A phosphate-handling enzyme poses an awkward problem for a binder. The target here is a diphosphoinositol-polyphosphate diphosphatase from Flavobacteriaceae, and the chosen site on it is crowded with lysine and arginine. Between those positive charges lie a tryptophan, a tyrosine, a methionine and histidines, which offer flatter, greasier or more selectively polar surfaces. A small protein has to answer both kinds of chemistry at once, with few side chains to spend.

Every structure and every outcome described here is computed; none has been measured in a laboratory.

Target sequence: MQTTFKNNRVIFLFMLSVVCFVPTSHAQELPFQQIESSHFHNLYKLNDNLYRSEQPSKKGMKDLESLGIQSVINFRRKPTDEQKLKGLDLELYNLPLKAGELDVDDIFTALQTIQQAEQPVLIHCWHGSDRTGAIVAASRMVFENWSKDKAIAEFTDKRFGYHKKMYPNLIPLLESLDVALLKSKLKAEL

Starting binder sequence: RRTREQRREIRRYFRQQAREKLQRMRRRGRSTDRIERLAQRVLHNRSPDQLEDDFEDLQDAVDDLD

Predicted starting complex, target first:
Amino acid sequence: MQTTFKNNRVIFLFMLSVVCFVPTSHAQELPFQQIESSHFHNLYKLNDNLYRSEQPSKKGMKDLESLGIQSVINFRRKPTDEQKLKGLDLELYNLPLKAGELDVDDIFTALQTIQQAEQPVLIHCWHGSDRTGAIVAASRMVFENWSKDKAIAEFTDKRFGYHKKMYPNLIPLLESLDVALLKSKLKAEL
Amino acid sequence: RRTREQRREIRRYFRQQAREKLQRMRRRGRSTDRIERLAQRVLHNRSPDQLEDDFEDLQDAVDDLD
């Protein structure tokens, strides 16, 4: 029995297996990077100018300052960050949002604030999942020219924890955005 | 507006989170009167529109212990 013949069959099958096992991993190659910190479980760098997280603790705020973040935008309905930011060189913006009632005007205001704030910017709510995730998806479409499908795929990535059953309104909202109009309005306001 | 199903999911989620958090605080001897009152508001509040705010108050009270 020729080992060459056996080796040729194994090599051929291996090459077919490699081709068959080429993963459709494009969804897993979304460009966000988790930032390791003992004070966060949901902190991600999205690009050079934008980060997302859950509600930072006081120690978490110090980590954000150490990363070179300049501004924090709080989407929670209460002003939860003032005491946590004392003594730190971070600008605070409070933009209260309701996840179940989020609308296009809320999205516009959030995007305008990100655009005008000292960058890099950290945006957060309580979990960093629903309000924050929706604003991130809108920022991808408007500032980075992502398709709606790609932005919504990132929004629904399990690592971020979107609560679809509680806030099913957020996906139709994102699908309905007039991205060209949002870009035009943001440009006119500059 | 929120549907009946959304209201049920909101109640279920926040009440489950509050139960777990209250049990954890009690086991560790860290459940203050404030934490007990806020947890009971979430567990027995019948208005789903207010449950998110009530739970965030509970979570902030727990975080303030650290």

The binder is a 66-residue minibinder that meets the target mainly through helix 1 and helix 3. In the starting model, helix 1 places the binder's Gln6, Glu9, Ile10 and Tyr13 near the target's His127, His163, Lys165, Met166 and Pro168. Helix 3 lines up acidic residues, including Asp53, Glu56, Asp57 and Asp60, against the target's Arg76, Arg77, Lys78 and Arg131. Each trial below changes the template, meaning the best design so far.

### Trial 1: Glu9 to Met, Glu56 to Met

This pair of mutations swaps an acid for methionine on each of the two binding helices. Predicted affinity falls, and the template stays as it is. In the template, Glu9 lies against the target's Lys165, while Glu56 packs on Arg76 and Trp126 and forms salt bridges with Arg76 and Arg131. The model gives no reliable placement for either methionine. A likely reason for the loss is that methionine has no charge to offer these basic residues, though the pair cannot show which mutation matters more.

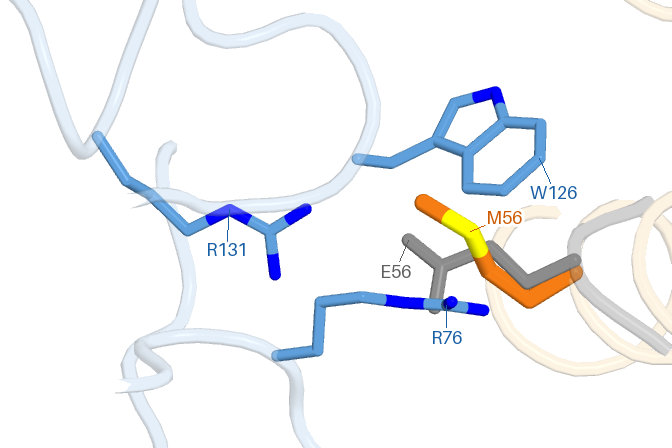
Glu56 to Met, with the old binder side chain in gray, the new one in orange and the target's Arg76, Trp126 and Arg131 in blue; the variant is laid onto the earlier design's pose. In every panel, a dashed line is a polar contact in that particular model; only those that persist from model to model count as bonds in the text.

### Trial 2: Gln6 to Phe, Gln59 to Trp

Two polar glutamines become large aromatics, one on helix 1 and one on helix 3. The combination is predicted to diminish binding, so the template is kept. Gln6 hydrogen-bonds to the backbone of the target's Met166 and rests on Pro168; Gln59 packs on Trp126. Phenylalanine cannot replace a side-chain hydrogen bond, which may account for part of the drop. The new contacts are not reliably modelled, and the share owed to Trp59 remains unknown.

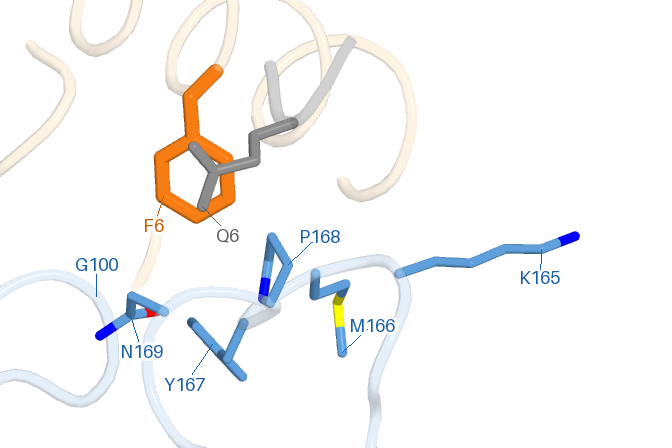
Gln6 to Phe, near the target's Gly100, Lys165, Met166, Tyr167, Pro168 and Asn169.

### Trial 3: Phe14 to Tyr

On helix 1, this mutation adds a hydroxyl to an aromatic ring. It is expected to help, and the variant becomes the template. Phe14 only grazes the target's Met166 and Tyr167, whereas Tyr14 hydrogen-bonds to Tyr167. That new polar contact is the probable source of the gain. Elsewhere, the binder's Asp49 also picks up a salt bridge with the target's Lys98.

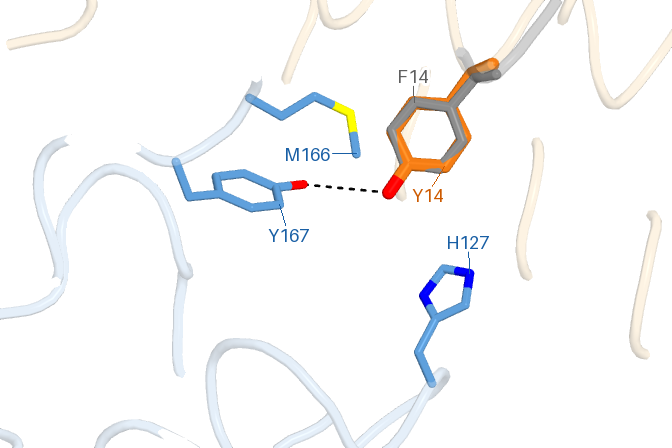
Phe14 to Tyr, with the target's His127, Met166 and Tyr167.

### Trial 4: Tyr14 to Val

The same position now receives a small, branched, nonpolar side chain. Predicted affinity falls, and Tyr14 remains in the template. Valine has no hydroxyl, so it cannot keep the hydrogen bond to the target's Tyr167, and it is also much smaller than tyrosine. What it touches instead is not settled by the model.

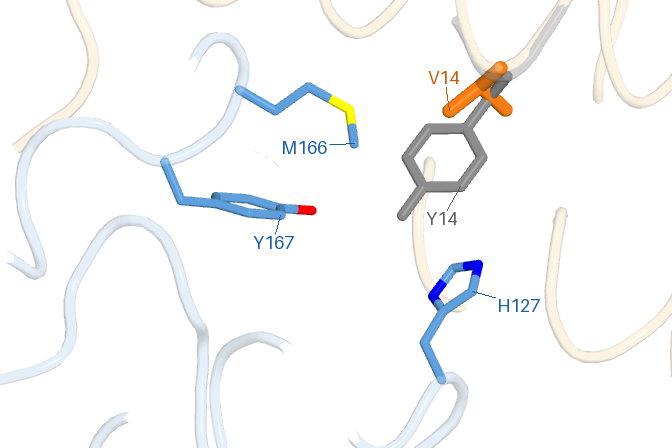
Tyr14 to Val, with the target's His127, Met166 and Tyr167; the variant is laid onto the earlier design's pose.

### Trial 5: Tyr13 to Met, Glu56 to Ala

One mutation removes an aromatic hydroxyl from helix 1, and the other removes an acid from helix 3. Together they are predicted to diminish binding severely, and the template does not change. Tyr13 hydrogen-bonds to the target's His163 and packs on His163 and Met166; Glu56 holds its salt bridges with Arg76 and Arg131. Neither replacement can make those polar or charged contacts, which plausibly explains the fall. The trial does not divide the damage between them.

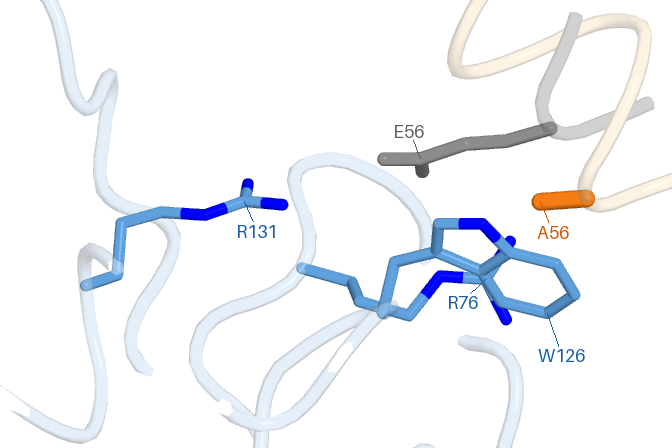
Glu56 to Ala, with the target's Arg76, Trp126 and Arg131.

### Trial 6: Gln59 to Met

On helix 3, a polar amide gives way to a flexible, nonpolar side chain. Predicted affinity rises sharply, and Met59 enters the template. Both the old and the new residue pack on the target's Trp126, so the contact partner is unchanged. Methionine's nonpolar character probably suits the tryptophan better. The model also shows the binder's Tyr14 now packing on Met166 and its Phe55 on Trp126.

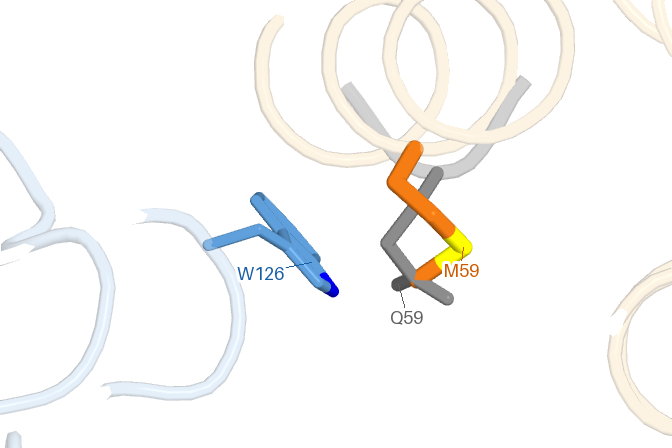
Gln59 to Met, beside the target's Trp126.

### Trial 7: Gln50 to Glu

This helix 3 mutation adds a negative charge to a binder that faces a basic site. Binding is predicted to stay about the same, and the template is retained. Neither Gln50 nor Glu50 has a steady contact with the target. An added charge probably counts for little when it has no partner within reach.

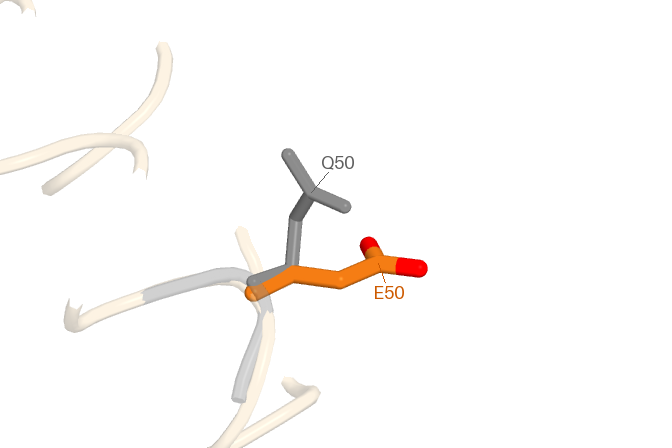
Gln50 to Glu, where no target residue is close enough to be drawn.

### Trial 8: Met59 to Phe, Asp60 to Glu

Here neighboring positions on helix 3 change: methionine becomes an aromatic, and aspartate becomes the longer acid, glutamate. The pair is expected to hurt binding badly, and the template holds. Met59 packs on the target's Trp126, and Asp60 forms a salt bridge with Arg76. Glutamate keeps the negative charge, so lost charge cannot be the explanation. With no dependable contacts for the variant, the cause stays open, as does the split between the mutations.

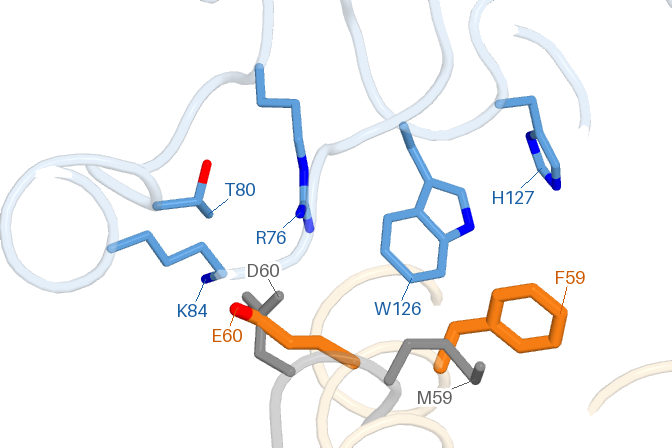
Met59 to Phe and Asp60 to Glu, with the target's Arg76, Thr80, Lys84, Trp126 and His127.

### Trial 9: Tyr13 to Phe

This is a narrow test on helix 1, since the ring stays and only the hydroxyl goes. Predicted affinity falls, leaving Tyr13 in the template. Phe13 still packs on the target's His163 and Met166, but the hydrogen bonds to His127 and His163 disappear. Their loss is the likeliest reason for the drop, although the binder's Glu9 also loses its packing on Met166.

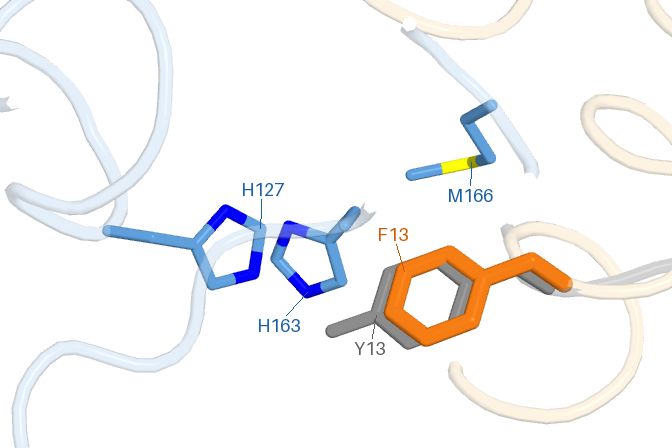
Tyr13 to Phe, with the target's His127, His163 and Met166.

### Trial 10: Glu56 to Leu

At the center of the acidic row on helix 3, a charged side chain becomes a greasy one. The mutation, made alone, is predicted to diminish binding greatly, and the template keeps Glu56. Leucine could in principle lie against the target's Trp126, but it cannot form salt bridges with Arg76 and Arg131. That missing charge is the probable cause, even though Leu56 has no trustworthy modelled position.

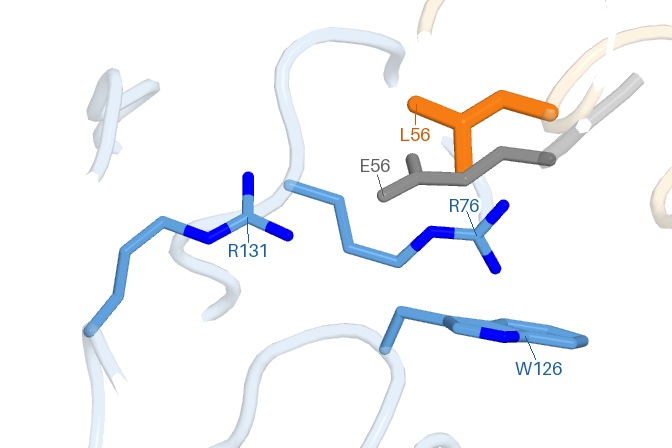
Glu56 to Leu, with the target's Arg76, Trp126 and Arg131.

### Trial 11: Tyr14 to Met

Methionine now takes the place of tyrosine on helix 1. Predicted affinity drops steeply, so this variant is set aside. In the template, Tyr14 packs on the target's His127 and Met166 and hydrogen-bonds to Tyr167. Methionine is nonpolar and lacks the hydroxyl, which offers a reasonable explanation. Its own contacts are too uncertain to add more.

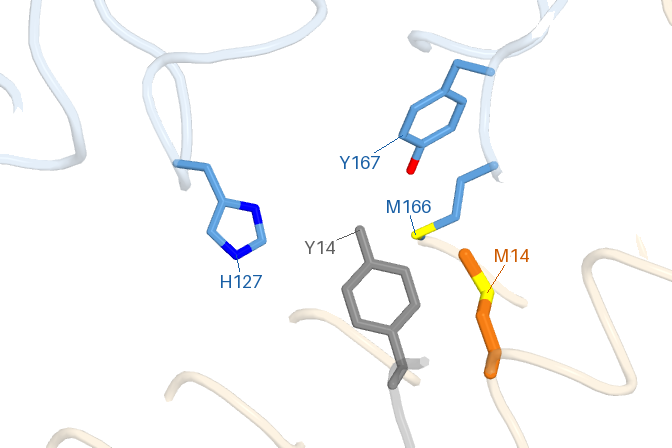
Tyr14 to Met, with the target's His127, Met166 and Tyr167.

### Trial 12: Glu56 to Tyr, Asp63 to Glu

An acid becomes an aromatic at position 56, while the acid at position 63 grows longer; both sit on helix 3. Together they are expected to hurt binding strongly, and the template carries on. Tyrosine can offer polarity, but not the negative charge that Glu56 presents to the target's Arg76 and Arg131, which may be what costs the most. Asp63 makes only marginal contact with Trp126, and the effect of lengthening it cannot be separated out.

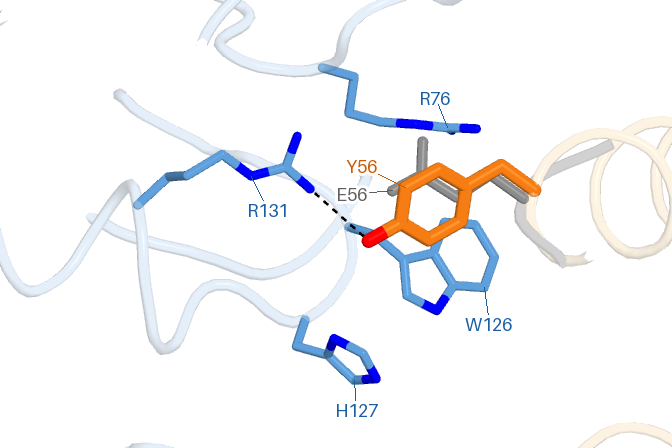
Glu56 to Tyr, with the target's Arg76, Trp126, His127 and Arg131.

### Trial 13: Phe55 to Tyr

This mutation adds a hydroxyl to a helix 3 ring. Predicted affinity is essentially unchanged, and Phe55 stays in the template. Both versions pack on the target's Trp126, and the hydroxyl gains no listed partner. Keeping the aromatic ring probably keeps most of what this position provides.

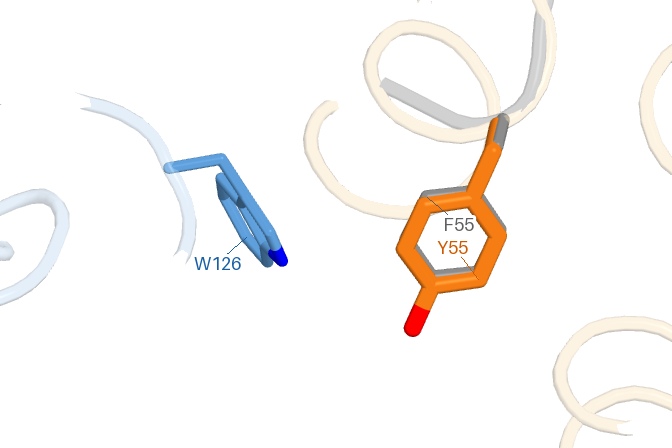
Phe55 to Tyr, beside the target's Trp126.

### Trial 14: Arg2 to Ile, Asp63 to Gln

The first mutation puts a nonpolar residue in the loop before helix 1; the second replaces an acid on helix 3 with a neutral amide. The pair is predicted to boost binding, and both changes join the template. Arg2 hardly meets the target's Gly100, while Ile2 packs on it. Asp63 has only a glancing contact with Trp126, while Gln63 packs on Ser57 and hydrogen-bonds to Lys84.

Other contacts shift too. The binder's Gln6 gains a hydrogen bond to Asn169, Ile10 packs on Tyr167, and Glu52 trades its contacts with Tyr167 for a salt bridge with Arg131. Tyr14 loses its hydrogen bond to Tyr167. The new contacts plausibly outweigh the lost ones, but neither mutation can claim the gain alone.

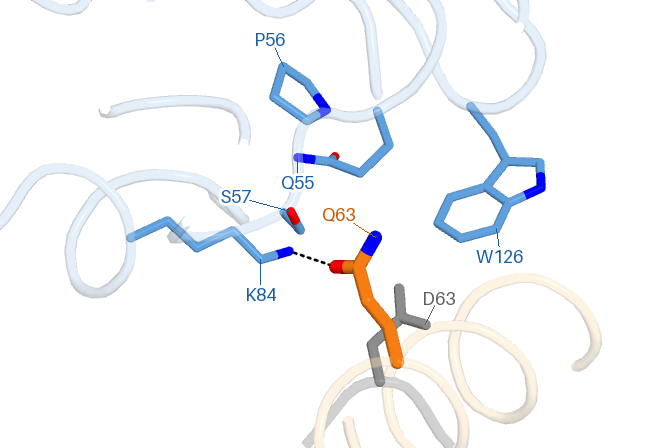
Asp63 to Gln, with the target's Gln55, Pro56, Ser57, Lys84 and Trp126.

### Trial 15: Phe55 to Trp

A larger aromatic is tried at position 55 on helix 3. Binding is predicted to hold level, and the template is unchanged. Phe55 now touches the target's Trp126 only lightly, and Trp55 does little more, brushing Trp126 and His127. The binder's Gln63 gains a hydrogen bond to the backbone of Gln55, with no clear benefit. The extra ring area seems to find little new surface.

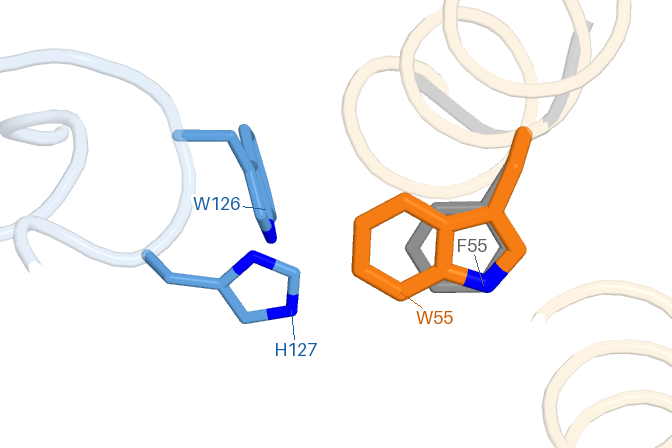
Phe55 to Trp, with the target's Trp126 and His127.

### Trial 16: Ile2 to Leu

In the loop before helix 1, one nonpolar side chain replaces another of the same size. The mutation is expected to make almost no difference, and Ile2 is kept. Both residues pack on the target's Gly100, and their similar size and greasiness probably make them interchangeable here.

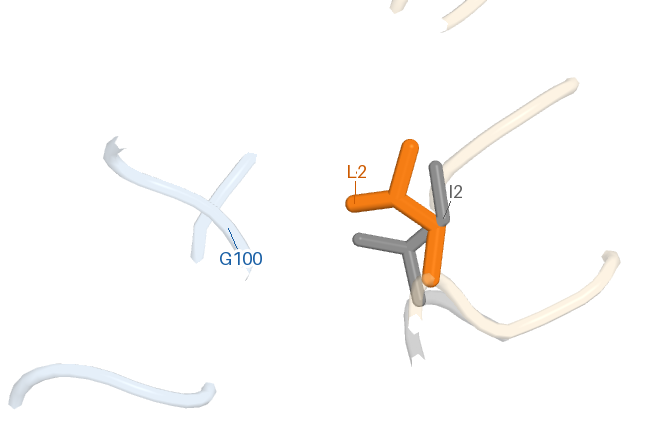
Ile2 to Leu, beside the target's Gly100.

### The best design

The best design is the template from trial 14. It differs from the start by Arg2 to Ile, Phe14 to Tyr, Gln59 to Met and Asp63 to Gln, and its predicted affinity is far higher.

Final binder sequence: RITREQRREIRRYYRQQAREKLQRMRRRGRSTDRIERLAQRVLHNRSPDQLEDDFEDLMDAVQDLD

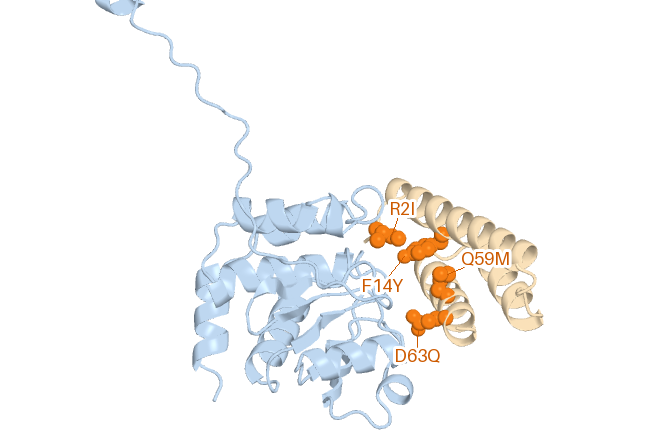
The whole final complex, with the target in pale blue, the binder in pale orange and the side chains that differ from the start as orange spheres.

### What this target wants from a binder

The predictions favor an acidic helix 3 facing the target's basic patch. Glu56 is the clearest case: it bridges Arg76 and Arg131, and every uncharged replacement lowers predicted affinity, including leucine on its own. Asp53, Asp57 and Asp60 make similar salt bridges with Arg77, Lys78 and Arg76. The first two are never tested, and Asp60 changes only alongside Met59, so their importance is inferred from contacts. More acid is not automatically better, as Gln50 to Glu shows. In the final model, Asp49 even sits close to the target's Glu101, a pairing of like charges.

Beside that patch, Trp126 favors a flexible nonpolar side chain, and Met59 brings a large predicted gain. Bulky aromatics at position 59 appear only in losing pairs, so the case against them is suggestive. Position 55 tolerates phenylalanine, tyrosine or tryptophan about equally.

On helix 1, tyrosine is favored at positions 13 and 14. Tyr13 needs its hydroxyl for the target's His127 and His163. At position 14, tyrosine outperforms phenylalanine, valine and methionine, although its hydrogen bond to Tyr167 is absent from the final model, where it packs on Met166. Gln6 contacts Met166, Pro168 and Asn169 and looks worth keeping, but it is never tested alone.

At the edges, the predictions favor a nonpolar residue at position 2 against Gly100 and a neutral, polar glutamine at position 63 near Ser57 and Lys84. Because those changes arrive together, their separate value is unknown. The main thing to avoid is giving up charge opposite the arginines, or a tyrosine hydroxyl on helix 1, in exchange for plain greasiness.